Shaping a minibinder against the DNA-binding protein Fis

The starting design is a helical minibinder of 94 residues that lays its second helix against the target, with its first and third helices lending support. The target is the DNA-binding protein Fis from Buchnera aphidicola subsp. Schizaphis graminum.

Starting design: SKIKRQVRKVKKLRKKNKKIIKKKLKKAKSEDEVNGLNAAAYLSYRVLKGAEEGKALEVIRKEIRIYRKFAKEGGSKITARYAIKYLREYEKIL

Target: MSEESMDTGFLVINTKDKQDKTVKKPLRILIKKSLENYFLHLDKSQCVSNLYQLVLSELEQPLLDIIMQHTRGNQTRAASIMGINRSTLRKKLKRYGMN

This is the structural model for those sequences.
């Protein structure tokens, strides 16, 4: 059984179908489509590097922003909510200029 | 432009305040003081993003109201005082 059977309802995004009807799609599906499109339009001469960090940064920045707002800058509480230690949180904040 | 000028002012003050906050964090003696200084650092990022959208004063005033409510509702007065102090510095230059 794969992860597709697990409900991630808080990460569901409203989109439009071909008839301009609102449909809900899991965030993971939209990310996969974005990546498929990225590789389809990739120039053969382009080096694909840091893709992991590119994708990770697209998720980490809004997550950190929302969590820091929610905790009013309390790093101990923010790290707890994220399930990471405080030193890791501080490194991530520095990486994105949120310090 | 007005946006560019405000972003430049915020960046300059933010750079100065990052150094000050870093030094104060090394000497901080309470968790509330640490939380307030860390909040001030994070809030400077929020102000910068607001400035890039032409909404720095709106962001500043909203955050000040949030921290006043936080303190009034039983949150740390020390934490709120630090956050508001630095937010007002950005307000003064805009």

Every structure and binding outcome here is predicted by computer, and none has been measured.

At the center, binder Tyr42 hydrogen-bonds to target Asp65 and rests against target Met68 and Gln69, all on one helix. On one side, binder Asn35, Asn38, Tyr67 and Phe70 meet the target's stretch from Arg72 to Gln75, mostly loop. On the other, binder Arg14, Lys18, Ala41 and Tyr45 meet the target's tail, Gly97 to Asn99. Each round makes replacements in the running best binder, beginning with this one.

What happens when Asn35→Ser, Asn38→Tyr, Arg46→Gln and Tyr67→Gln are made together? Predicted binding is far weaker. The old residues touched target Asn74, Gln75, Gln69 and Arg72, respectively, and the new design cannot be placed reliably on the target. No single replacement can be blamed.

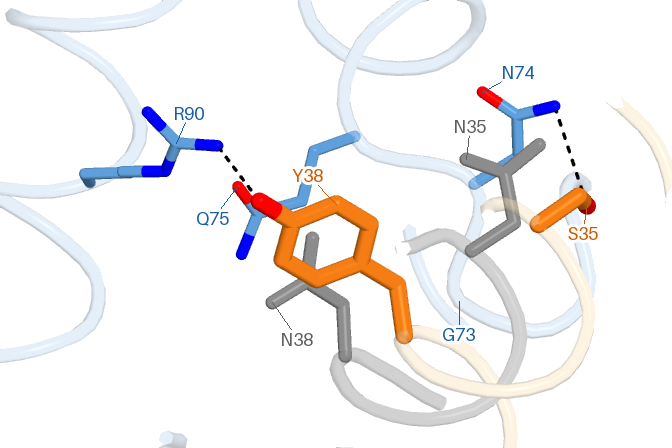
Asn38→Tyr and Asn35→Ser near target Gly73, Asn74, Gln75 and Arg90, with old side chains gray, new ones orange and target residues blue. In every panel, a dashed line is a polar contact in that particular model; the text follows the consensus of the predictions, so the two can differ.

How does Asn38→Tyr fare alongside Ala40→Gly, Arg68→Lys and Phe70→Trp? This design underperforms the start in silico. Tyr38 keeps target Gln75 and adds a hydrogen bond to target Arg90, and Trp70 stays on target Arg72, but binder Lys18 loses its hydrogen bond to target Asn99. Binder positions 40 and 68 make no lasting target contact, though glycine may loosen the second helix.

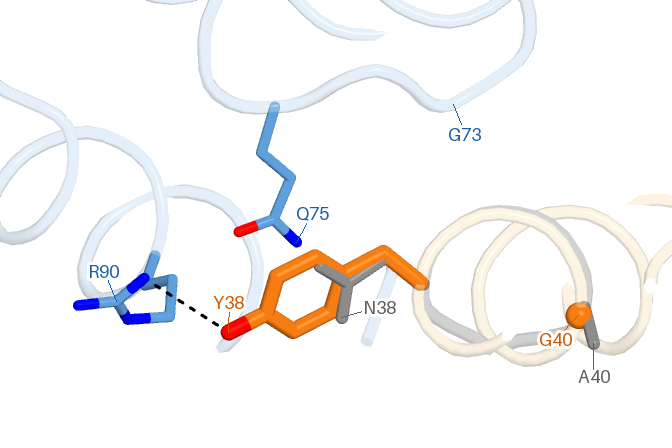
Asn38→Tyr and Ala40→Gly, shown with target Gly73, Gln75 and Arg90.

What about Glu31→Lys with Asn35→Gln, both on the second helix? The pair is computed to be favorable and gives a new running best. Asn35 only leaned on target Asn74, whereas the longer glutamine lies along target Arg72 to Asn74 and hydrogen-bonds to the backbone of target Thr71 and Arg72. Binder Arg46 also gains a salt bridge to target Asp65. Lys31 makes no lasting contact, which hints that the glutamine matters more.

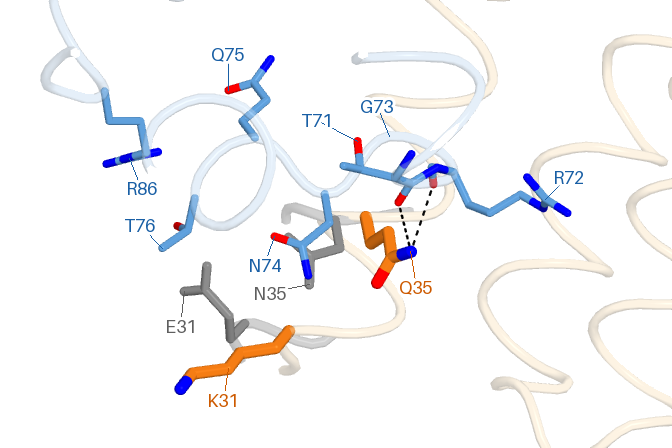
Asn35→Gln and Glu31→Lys beside target Thr71 through Thr76.

Does Ile66→Val, on the third helix, make a difference? Predicted binding is about the same, so the running best keeps isoleucine. Isoleucine grazed target Gln69 and Arg72, while the smaller valine settles against Arg72. Binder Arg46 trades its salt bridge for a hydrogen bond to target Gln69, so gains and losses may cancel.

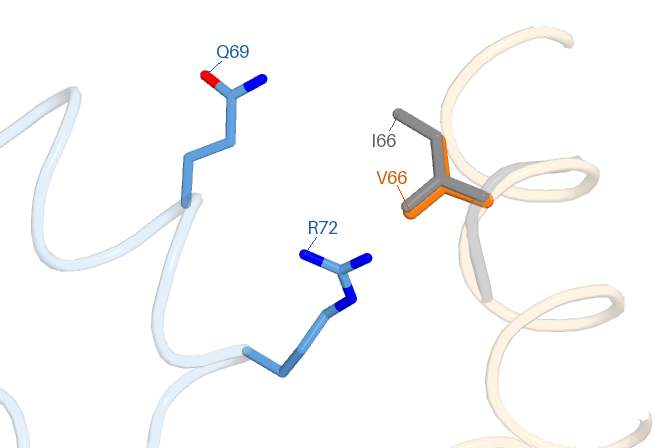
Ile66→Val near target Gln69 and Arg72.

What if Gln35→Asn is made alone, leaving Lys31 in place? The result is a poorer predicted binder. One methylene shorter, asparagine loses the hydrogen bonds to the target backbone and merely brushes target Gly73 and Asn74. This round suggests that glutamine's reach matters in this version of the binder.

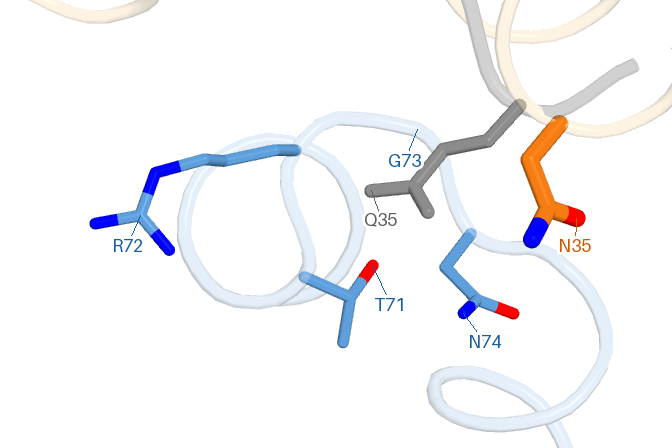
Gln35→Asn beside target Thr71, Arg72, Gly73 and Asn74.

How does the second helix take Asn38→Thr? The design performs about level in silico and is not kept. Threonine retains the contact with target Gln75 and adds a hydrogen bond to the backbone of target Gly73. An added bond may bring little, since polar groups must give up water to form it.

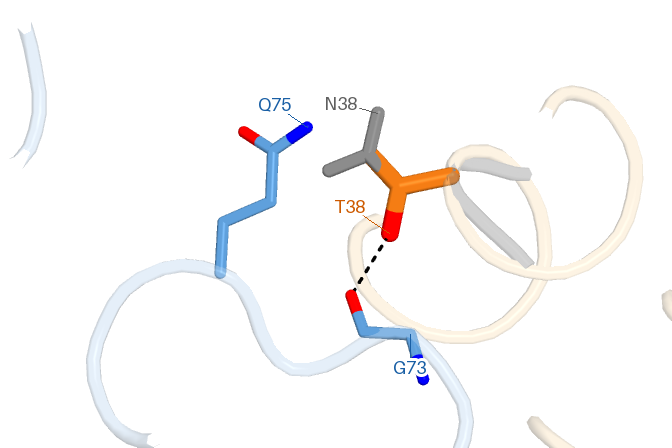
Asn38→Thr with target Gly73 and Gln75.

What does Tyr42→Lys do at the center of the interface? The design is expected to be a far weaker binder. Tyrosine hydrogen-bonded to both the side chain and backbone of target Asp65 and pressed against target Met68. With lysine, no dependable bound arrangement emerges. A positive charge might seem to suit aspartate, but a flexible chain apparently cannot stand in for a polar ring.

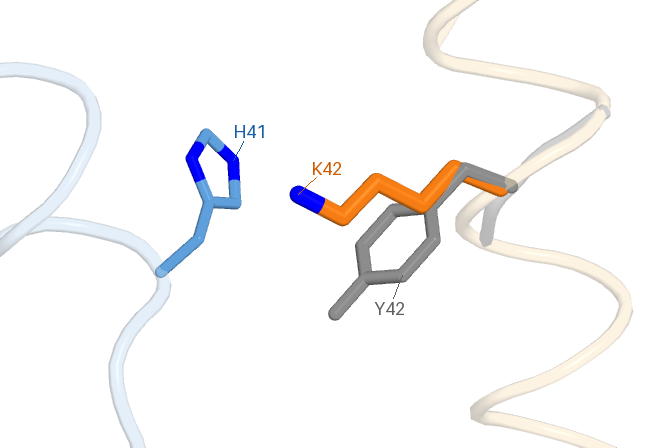
Tyr42→Lys with target His41, the old binder laid onto the new pose.

And if Gln35→Asn is paired with Phe70→Trp? Together they are computed to be unfavorable. Position 35 again loses its backbone hydrogen bonds, keeping only target Asn74, while tryptophan sits on target Arg72 as phenylalanine did. Gln35→Asn was unfavorable alone, so this round says little about tryptophan.

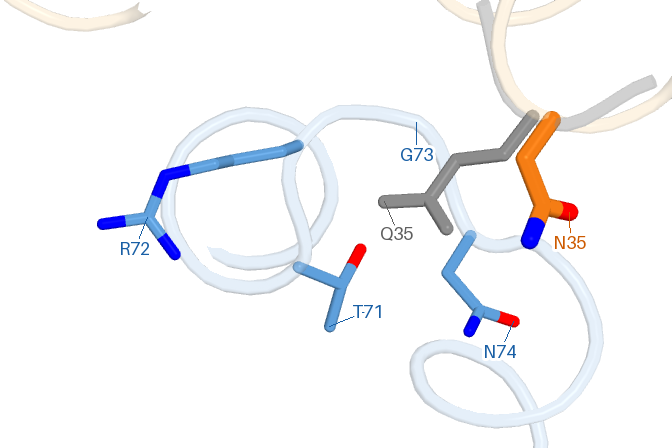
Gln35→Asn along target Thr71 through Asn74.

What comes of combining Lys31→Glu, Gln35→Asn, Tyr42→His and Ile66→Val? This design outperforms the running best in silico, and all four replacements carry forward. His42 keeps tyrosine's hydrogen bonds to target Asp65 and its contact with target Met68, and also touches target Gln69 and Met98. Binder Arg46 adds a hydrogen bond to target Gln69. Asn35 rests on target Gly73 and Asn74, while Glu31 and Val66 hardly reach the target.

Positions 31 and 35 are now back to their starting residues. Since Gln35→Asn alone was unfavorable and Ile66→Val neutral, the compact histidine is the likeliest contributor, though no round isolates it.

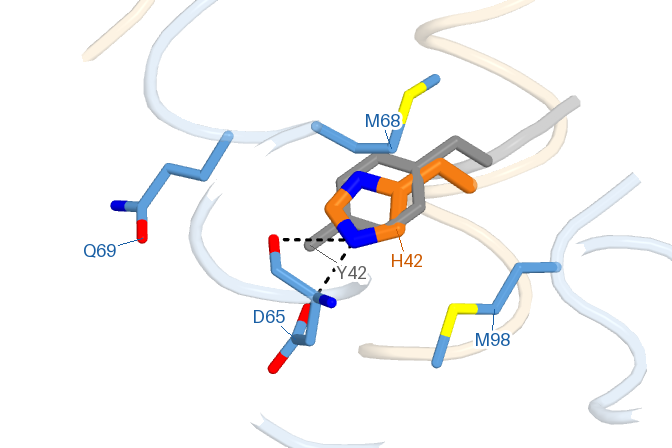
Tyr42→His among target Asp65, Met68, Gln69 and Met98.

Where do Asn35→Gln, Asn38→Asp, His42→Phe and Lys85→Arg lead? Predicted binding is weaker. The phenylalanine ring cannot make histidine's hydrogen bonds to target Asp65, and binder Arg46 loses both its salt bridge and its hydrogen bond. Gln35 this time touches only target Asn74, and Arg85 stays out of the interface. Asp38 gains salt bridges to target Arg86 and Arg90, which seemingly cannot repay the losses at the center.

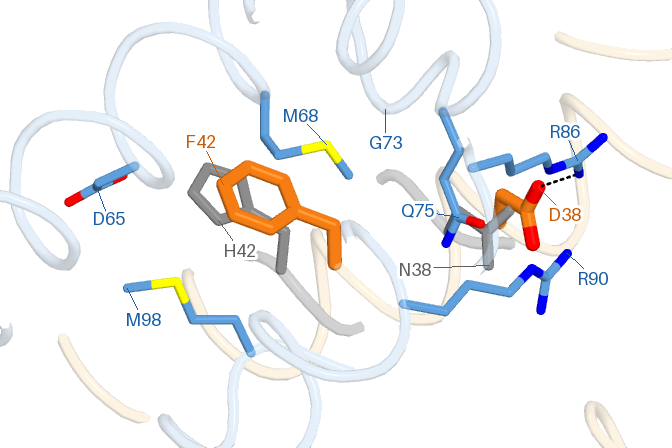
His42→Phe and Asn38→Asp with target Asp65, Met68, Gln75, Arg86 and Arg90.

What is the effect of Ala41→Tyr, Tyr45→Trp, Glu63→Tyr and Phe70→Asp? The design is a far poorer predicted binder. The contacts do not explain this: positions 41 and 45 keep their partners, Tyr63 gains a hydrogen bond to target Gln69, and Asp70 forms a salt bridge with target Arg72. Crowding near the target's tail and loss of the ring at position 70 are both possible causes.

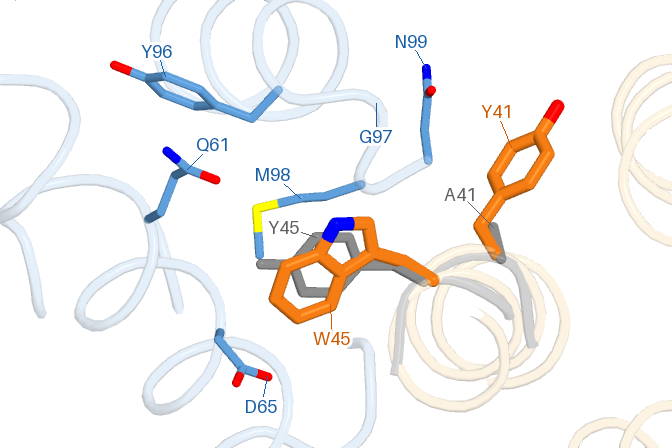
Tyr45→Trp and Ala41→Tyr near target Asp65 and Tyr96 through Asn99.

Do Lys18→Arg and Asn38→Phe shift the balance? Predicted binding is essentially unchanged, and neither is kept. Arginine hydrogen-bonds to target Asn99, which lysine only grazed, and phenylalanine covers target Gly73 and Gln75 as asparagine did. Bonds to a chain end may be worth little because such ends tend to be mobile.

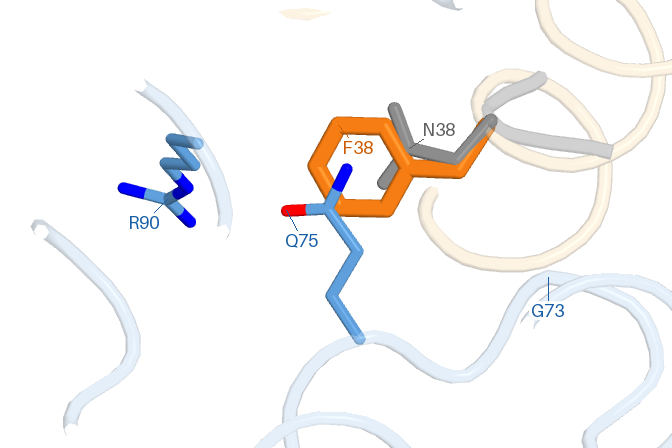
Asn38→Phe with target Gly73, Gln75 and Arg90.

What does Phe70→Trp do by itself? The design is expected to be a stronger binder and becomes the running best. Both rings lie against target Arg72, and binder Tyr45 gains a contact with target Gly97. The broader, electron-rich ring of tryptophan plausibly suits arginine's flat, positive end. In earlier rounds, the accompanying replacements may have masked this benefit.

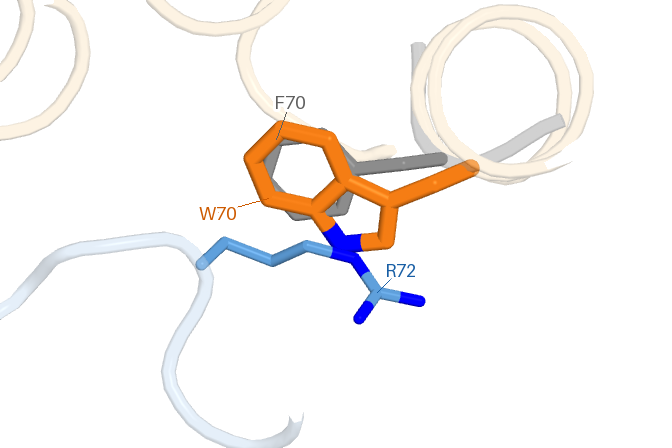
Phe70→Trp beside target Arg72.

How do Arg46→Lys and Tyr67→Gln turn out? The pair is computed to be strongly unfavorable. Lysine keeps the salt bridge to target Asp65 and the hydrogen bond to target Gln69, but lacks arginine's close packing against them. Gln67 scarcely reaches target Arg72, where tyrosine rested. Binder His42 also loses its hold on target Met98 and the backbone of target Asp65. Either replacement, or both, may unsettle the center.

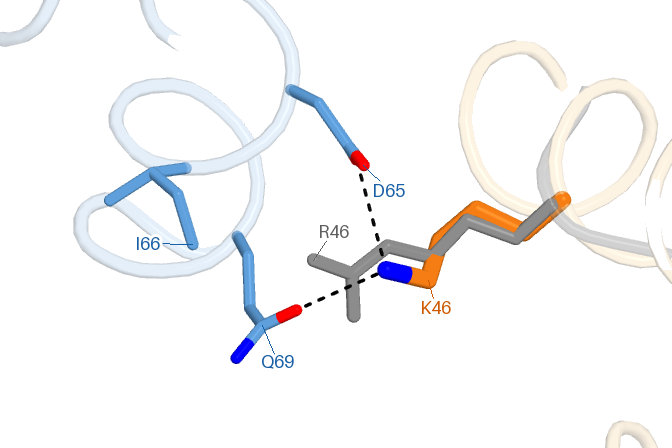
Arg46→Lys with target Asp65, Ile66 and Gln69.

Does Trp70→Tyr change the picture? The two designs are about equal as predicted binders, and tryptophan stays. Tyrosine lies against target Arg72 too, suggesting that either electron-rich ring can serve.

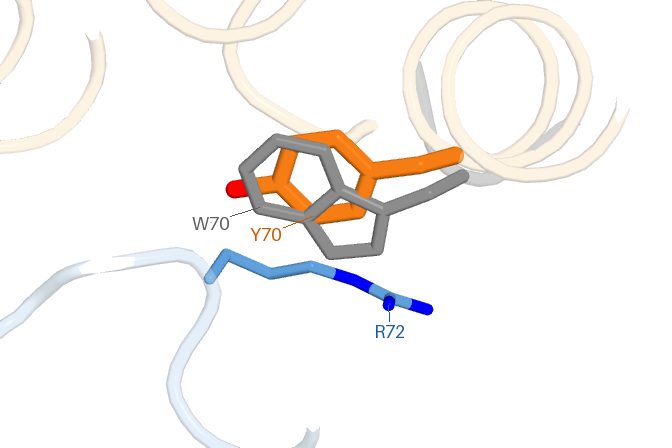
Trp70→Tyr beside target Arg72.

The overall best design comes from the round that made Phe70→Trp alone. It differs from the start by Tyr42→His, Ile66→Val and Phe70→Trp, and it is a far better predicted binder, with a confidently modelled interface.

Final design: SKIKRQVRKVKKLRKKNKKIIKKKLKKAKSEDEVNGLNAAAHLSYRVLKGAEEGKALEVIRKEIRVYRKWAKEGGSKITARYAIKYLREYEKIL

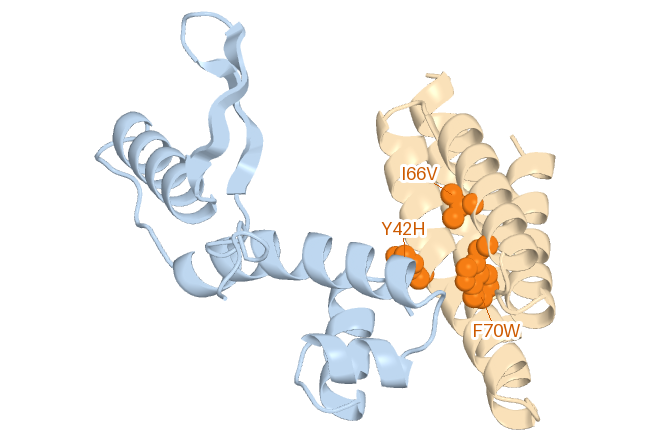
The whole final complex, with the target pale blue, the binder pale orange, and binder His42, Val66 and Trp70 as orange spheres.

The predictions favor a binder that holds two places on Fis. For the target helix around Asp65, Met68 and Gln69, they favor a ring that can hydrogen-bond at binder position 42, as histidine does, beside an arginine at 46 that supplies both charge and packing. For target Arg72, they favor aromatic side chains, with tyrosine at binder position 67 and tryptophan or tyrosine at 70. Binder Arg14, Ala41 and Tyr45 cover the target's tail.

Binder position 38 accepts asparagine, threonine or phenylalanine, and 66 accepts isoleucine or valine. Glutamine at 35 is favored in the setting where it reaches the target's backbone. The predictions argue most directly against lysine at 42. With less certainty, because the replacements came in groups, they also discourage phenylalanine at 42, lysine at 46, extra bulk at 41 and 45, and giving up the rings at 67 or 70.